Binder design against the NTR domain-containing protein from Panagrolaimus

Target sequence: MSDDQDRDIRIYCTADWIAEVKIIQVLPIDMLYEHEINYTKVYKMPSQFNETFPTTIYSHQQSSACGLKIPENTEDLLVGFINDNTGFSGPPGTMSIDACTYFYQEFKQKLKNGLFVNCTNYDKEQ
Starting binder sequence: MTYVEKVQNMNDKEFEKLFKGFLKENGLKTTKKKALKRAKRAKKAKPGSFFYKLVIQLADFLKKLQ

Everything said here about structure or binding, outcomes included, is a model's prediction; none of it was measured in an experiment.

1. We begin with the starting design as the baseline and change two residues: F22→L on helix 2 and Q57→E on helix 4. Do F22→L and Q57→E compromise recognition of the target?
Result: Yes, recognition is predicted to be compromised. In the baseline, the binder's F22 packs against the target's P28, while Q57 packs on I29 and its side chain hydrogen-bonds to the backbone of D30. In the variant, neither new side chain has a dependable modelled position. A likely reason is that E57 brings a negative charge close to the acidic D30, but the two mutations came together, so the blame can't be divided. The baseline stands.

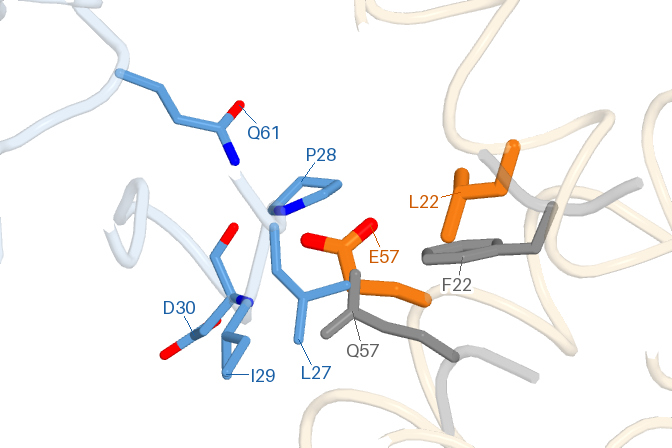
Close-up of Q57→E and F22→L with target residues L27, P28, I29, D30 and Q61; the old side chains are gray, the new ones orange and the target's residues blue. These views use one predicted model apiece and draw its polar contacts as dashes; the text counts only contacts that most of the models share.

2. Now the same baseline with T30→V, in the loop before helix 3, and F50→A, on helix 4. For my report I need a short answer, if you would be so kind: what is the expected effect of T30→V and F50→A on binding?
Result: Expected to diminish binding. F50 is a large aromatic residue resting on four target residues: I29, L32, Y58 and P91. Alanine is probably too small to cover that surface. T30 is harder to read, because its hydrogen bond to the target's Q25 comes from the binder's backbone, which valine also has. The model places neither new residue with confidence, and the baseline is unchanged.

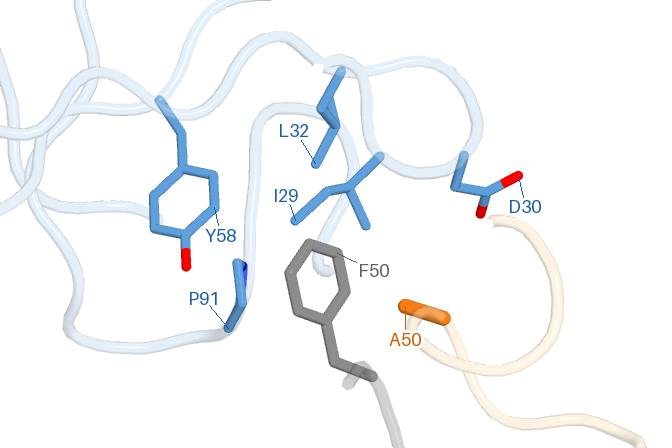
Close-up of F50→A with target residues I29, D30, L32, Y58 and P91.

3. Next come F22→Y on helix 2 and K53→L on helix 4. Would the F22→Y, K53→L variant be a stronger or a weaker candidate for binding the target?
Result: Weaker, it seems, by the model's prediction. K53 packs on the target's D30 and forms a salt bridge with it. Leucine has no charge to offer D30, which plausibly costs the variant something. F22 packs on P28, and tyrosine keeps the aromatic ring but adds a polar hydroxyl. Neither replacement has a trustworthy modelled contact, and the pair was tested as one, so each share is unknown. We keep the baseline.

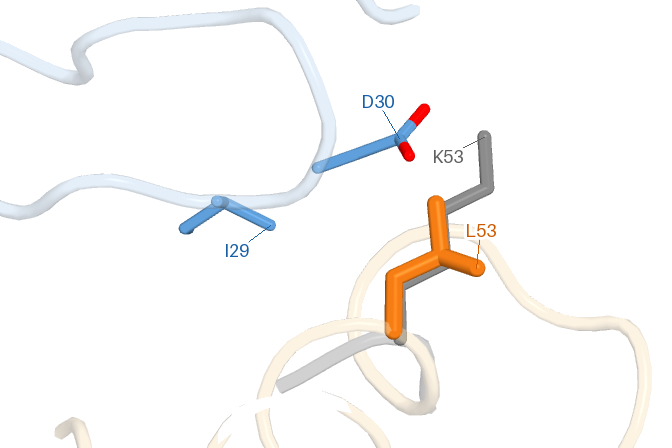
Close-up of K53→L with target residues I29 and D30.

4. Two loop residues change together: G27→V and T30→K. Does the combination of G27→V and T30→K compromise recognition of the target?
Result: Yes, recognition is predicted to be compromised. G27 has no side chain and comes only lightly into contact with the target's K69. T30 gives a backbone hydrogen bond to Q25. After the change, the model can't say reliably where V27 or K30 lies. Perhaps the added bulk at position 27 is poorly tolerated, though the old contacts are too slight to show it. The baseline remains the starting design.

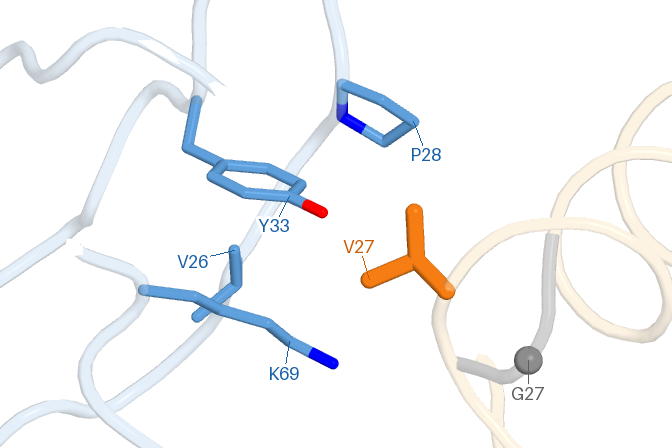
Close-up of G27→V with target residues V26, P28, Y33 and K69.

5. This time there is a single mutation, L28→E, in the same loop. For the report again, briefly: what is the expected effect of L28→E on binding?
Result: Expected to enhance binding, and by a wide margin. L28 packs on the target's V26 and P28. E28 keeps the packing on V26, gives up P28, and gains a salt bridge with K69. That opposite-charge pairing is the likely benefit, even with the acidic E72 close by. Elsewhere, the binder's L23 now packs on L27, and K32 gains a salt bridge with E72, while K34 loses its salt bridge with E36. With only one mutation, the gain belongs to L28→E, and E28 is carried forward in the new baseline.

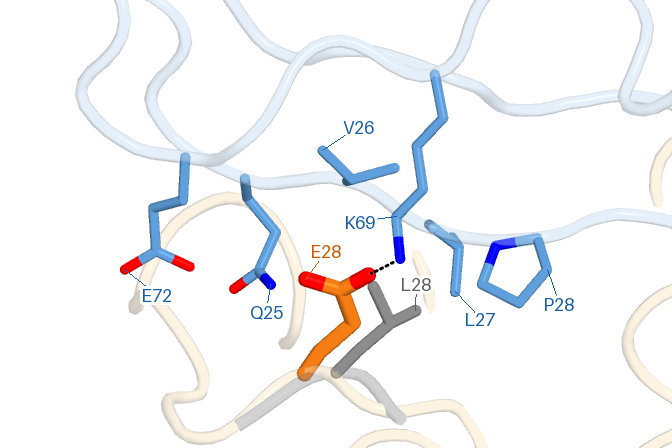
Close-up of L28→E with target residues Q25, V26, L27, P28, K69 and E72.

6. From the new baseline, we try F19→I on helix 2 and E28→N in the loop. Would this variant be a stronger or a weaker candidate for binding the target?
Result: Weaker, it seems, and the predicted drop is large. Asparagine is polar but uncharged, so it can't replace E28's salt bridge with the target's K69. F19 packs on L27, and isoleucine, though still greasy, lacks the aromatic ring. The loss of charge at 28 is a reasonable suspect, but F19→I may contribute as well. No settled contacts are predicted for either new residue. E28 and F19 both stay.

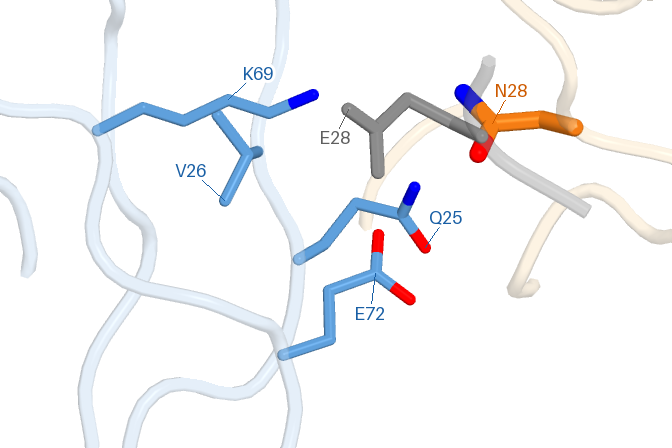
Close-up of E28→N with target residues Q25, V26, K69 and E72.

7. On helix 4, F50→L and L54→Q change together. Do F50→L and L54→Q compromise recognition of the target?
Result: Yes, recognition is predicted to be badly compromised. F50 packs on the target's I29, L32, Y58 and P91, and L54 packs on L27. Both mutations touch greasy contacts: leucine is smaller than phenylalanine and not aromatic, and glutamine puts a polar group where L54 met a hydrophobic residue. Either could do harm, and the variant doesn't tell us which does. The new side chains can't be located with confidence, and the baseline holds.

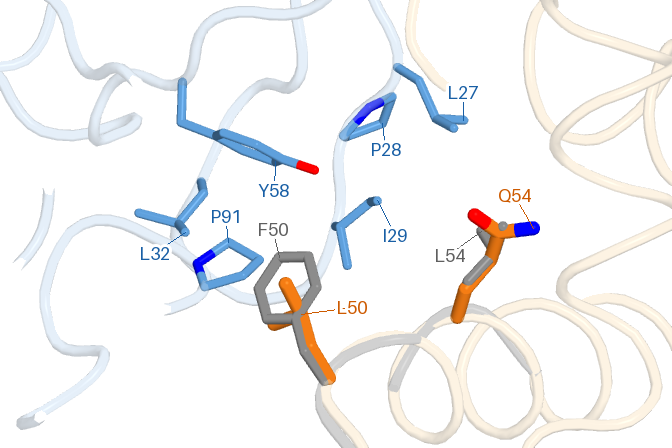
Close-up of F50→L and L54→Q, with the variant laid onto the earlier design's pose and target residues L27, P28, I29, L32, Y58 and P91.

8. Here are two mutations that conserve charge: E28→D in the loop and R38→K on helix 3. A short answer for the report, please: what is the expected effect of E28→D and R38→K on binding?
Result: Expected to diminish binding, strongly. E28 packs on the target's V26 and pairs with K69. R38 packs on E36 and forms salt bridges with E34 and E36. Since both charges are kept, charge alone can't account for the result. Aspartate is shorter than glutamate, so reach may matter at 28, but R38→K came with it and could be responsible. The model offers no firm placement for D28 or K38. Neither mutation is kept.

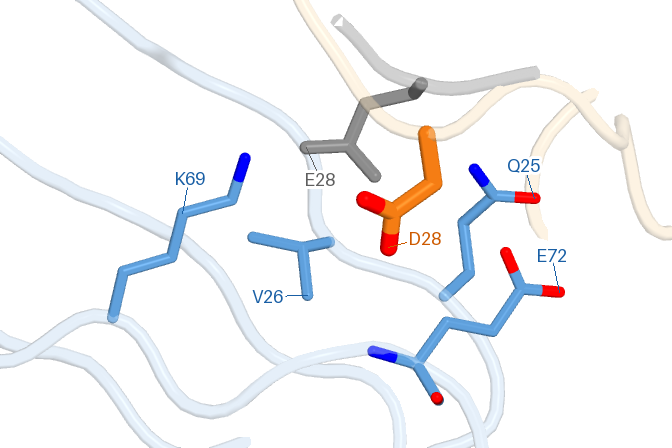
Close-up of E28→D with target residues Q25, V26, K69 and E72.

9. Position 38 changes again, now as R38→N, together with F51→L on helix 4. Would the R38→N, F51→L variant be a stronger or a weaker candidate for binding the target?
Result: Stronger, it seems, with a large predicted gain. This is surprising on the face of it. R38 loses its salt bridges with the target's E34 and E36, and N38 only grazes Q25 and L27. F51 packs on I29, whereas L51 makes just a glancing contact. But the binder's K34 now packs on I24 and Q25, and its side chain hydrogen-bonds to the backbone of I24. In exchange, L23 loses its packing on L27, and T30 loses its hydrogen bonds to Q25 and E72. The new K34 contacts may explain the gain, though the two mutations can't be separated here. N38 and L51 both join the baseline.

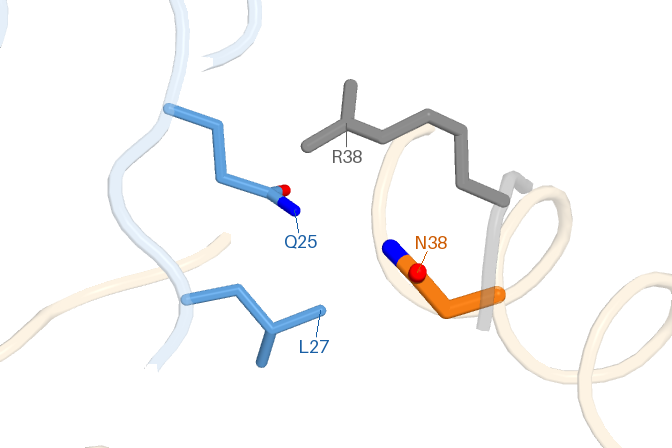
Close-up of R38→N, with the old binder laid onto the new pose and target residues Q25 and L27.

10. Two lysines are replaced: K37→H on helix 3 and K53→Y on helix 4. Do K37→H and K53→Y compromise recognition of the target?
Result: Yes, recognition is predicted to be severely compromised. K37 forms a salt bridge with the target's E36, and K53 both packs on D30 and forms a salt bridge with it. Tyrosine is uncharged, and histidine is mostly uncharged at neutral pH, so lost charge pairing is the natural inference. How much each position matters isn't resolved, and neither new side chain has a clear predicted position. Both lysines remain.

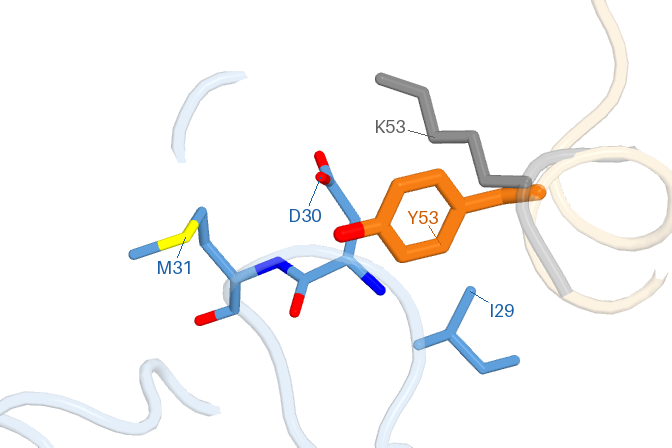
Close-up of K53→Y, with the variant laid onto the earlier design's pose and target residues I29, D30 and M31.

11. We return to position 37 with K37→Y, and to position 57 with Q57→R. In a few words for the report: what is the expected effect of K37→Y and Q57→R on binding?
Result: Expected to diminish binding, again by a lot. K37→Y removes the positive charge that pairs with the target's E36. Q57 packs on I29, and its side chain hydrogen-bonds to the backbone of P28 and D30. Arginine is larger and charged where glutamine is neutral. Lost charge at 37 is a plausible cause, but Q57→R may share in it. The model is unsure of both new side chains, so the baseline is unchanged.

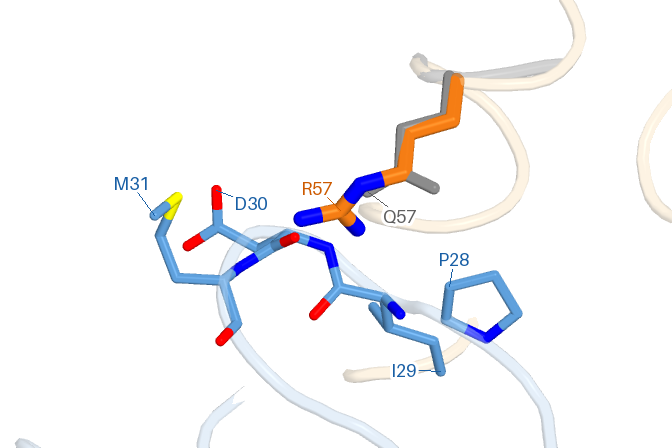
Close-up of Q57→R, with the variant laid onto the earlier design's pose and target residues P28, I29, D30 and M31.

12. Now G27→Y in the loop and Q57→M on helix 4. Would this variant be a stronger or a weaker candidate for binding the target?
Result: Weaker, it seems, and the model predicts a large loss. Methionine is flexible and greasy, so it might still pack on the target's I29, but it can't readily replace Q57's hydrogen bonds to the backbone of P28 and D30. Meanwhile, G27, which scarcely meets K69, becomes a bulky aromatic. Either change could be the costly one, and no reliable contacts are modelled for Y27 or M57. G27 and Q57 are retained.

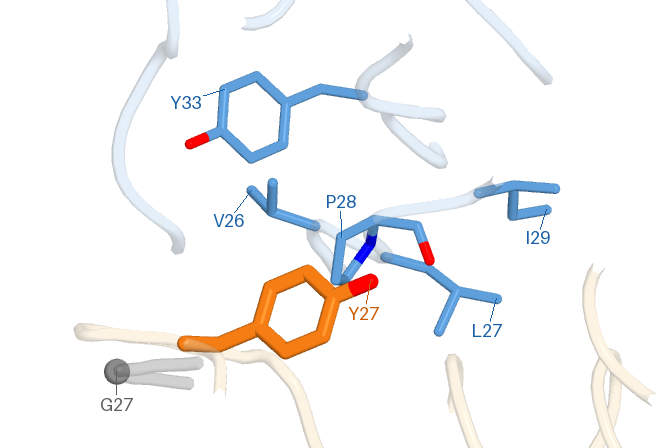
Close-up of G27→Y, with the variant laid onto the earlier design's pose and target residues V26, L27, P28, I29 and Y33.

13. Two helix 4 residues change to greasy ones: F50→M and Q57→I. Does the pair F50→M and Q57→I compromise recognition of the target?
Result: Yes, recognition is predicted to be heavily compromised. F50's packing on the target's I29, L32, Y58 and P91 is no longer confidently modelled, nor are Q57's contacts with P28, I29 and D30. Methionine is hydrophobic but not aromatic, and isoleucine has no polar group for the hydrogen bonds. Being greasy, it seems, is not enough at these positions, though the two effects remain entangled. The baseline stays.

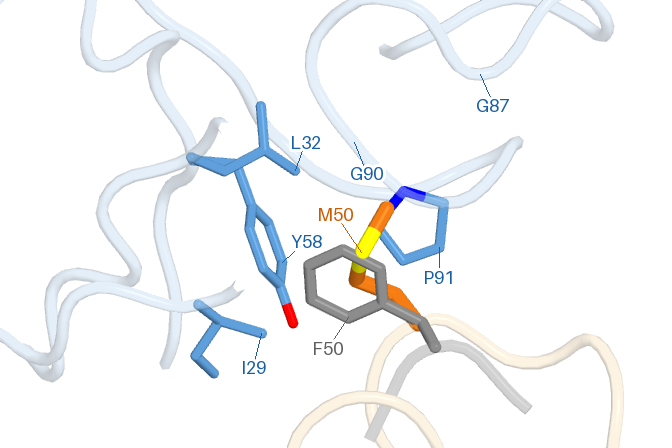
Close-up of F50→M with target residues I29, L32, Y58, G87, G90 and P91.

14. A single mutation on helix 3: A39→M. The report needs one line: what is the expected effect of A39→M on binding?
Result: Expected to diminish binding. Neither A39 nor M39 has a lasting contact with the target, so the side chain itself says little. The one change seen is elsewhere: the binder's K34 no longer packs on the target's I24. That may be part of the story, but the contacts don't really explain the loss. A39 is kept.

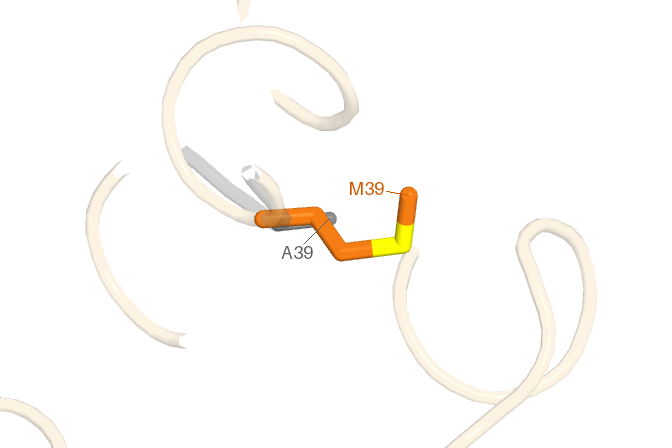
Close-up of A39→M, where no target residue is close enough to be drawn.

15. E28→L in the loop restores the starting residue there, and R41→A on helix 3 comes with it. Would the E28→L, R41→A variant be a stronger or a weaker candidate for binding the target?
Result: Weaker, it seems, with a large predicted loss. Both mutations remove a charged partner: E28 pairs with the target's K69, and R41 with E34. Neither leucine nor alanine can form a salt bridge, which is the probable reason. The model gives L28 and A41 no secure positions, and it can't tell us which loss weighs more. E28 and R41 stay in the baseline.

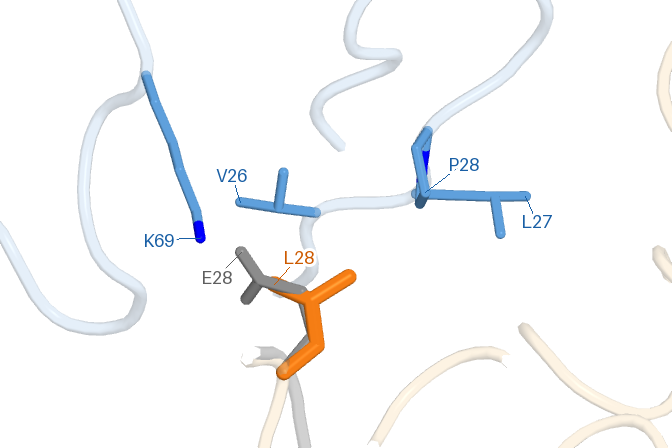
Close-up of E28→L with target residues V26, L27, P28 and K69.

16. Next, E28→R in the loop and F50→P on helix 4. Do E28→R and F50→P compromise recognition of the target?
Result: Yes, recognition is predicted to be greatly compromised. E28→R reverses the charge, setting a positive side chain near the target's positive K69. F50→P removes the aromatic ring that packs on I29, L32, Y58 and P91, and proline also tends to disturb helices. Each is a credible cause, and the variant can't choose between them. Neither residue is placed with any certainty, and the baseline is untouched.

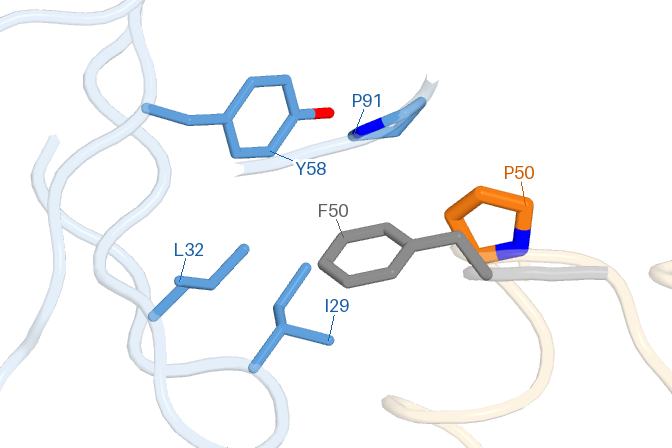
Close-up of F50→P, with the variant laid onto the earlier design's pose and target residues I29, L32, Y58 and P91.

17. Finally, L36→K on helix 3 joins L51→F on helix 4, which returns position 51 to its starting residue. For the report, if you would be so kind: what is the expected effect of L36→K and L51→F on binding?
Result: Expected to enhance binding. L51 only brushes the target's I29, while F51 packs on it, and the larger aromatic side chain probably helps. The binder's L23 also regains its packing on L27, although K34 loses its packing on Q25 and L54 its packing on L27. Position 36 has no steady target contact before or after, so any contribution from K36 is unexplained. Both K36 and F51 are carried forward.

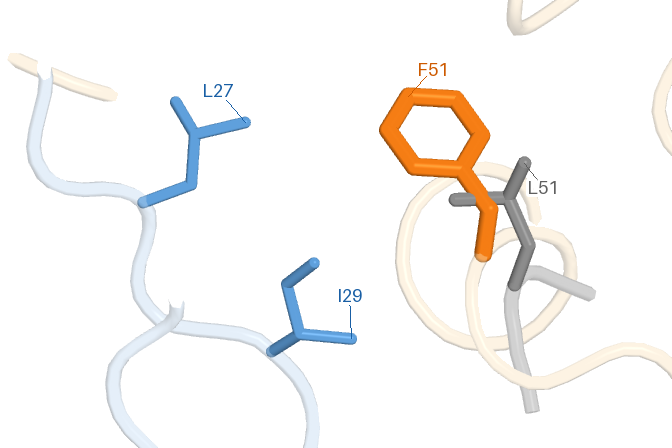
Close-up of L51→F with target residues L27 and I29.

The overall best is this last variant. It differs from the starting design by L28→E, R38→N and L36→K, and is predicted to be a far stronger candidate.
Final binder sequence: MTYVEKVQNMNDKEFEKLFKGFLKENGEKTTKKKAKKNAKRAKKAKPGSFFYKLVIQLADFLKKLQ

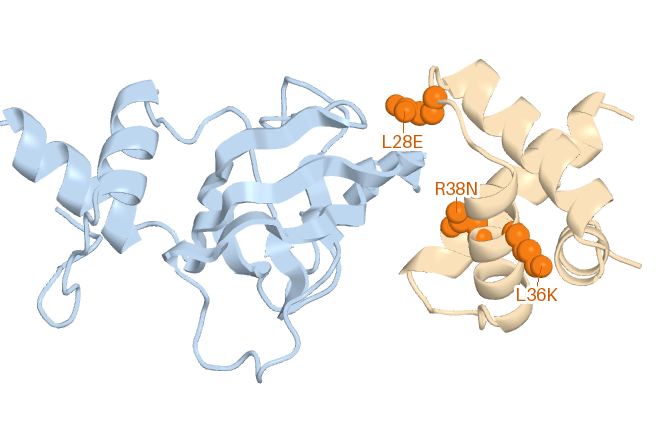
The whole final complex, with the target pale blue, the binder pale orange and the side chains that differ from the start shown as orange spheres.

So what does this target want from a binder? The predictions favor a greasy, aromatic core flanked by well-matched charges.

For the core, F19, F22, L23, F50, F51 and L54 of the binder cover the target's L27, P28, I29, L32, Y58 and P91. Position 50 is the most consistent: alanine, leucine, methionine and proline all appear in weaker variants, so keep phenylalanine there. Phenylalanine also looks the best choice at 19, 22 and 51, though every test of these came with a second mutation.

For the charges, the target's acidic D30, E34 and E36 favor basic partners at K53, R41 and K37. At position 28, glutamate suits K69; its gain over leucine is the one clearly isolated improvement. Asparagine, aspartate, leucine and arginine all fare worse from there, each alongside another mutation. More charge is not always better, since the variant that trades R38 for asparagine is predicted to improve. K34 is worth keeping for its contacts with I24 and E72.

At position 57, keep glutamine, which is neutral, polar and able to pack. Glutamate, arginine, methionine and isoleucine all occur in weaker variants. Keep G27 small, and leave A39 alone, even though the contacts don't say why.

What to avoid, then, is shrinking the aromatic core, removing or reversing the paired charges, and adding bulk in the loop at 27. Where mutations came in pairs, treat these lessons as leanings, not proofs.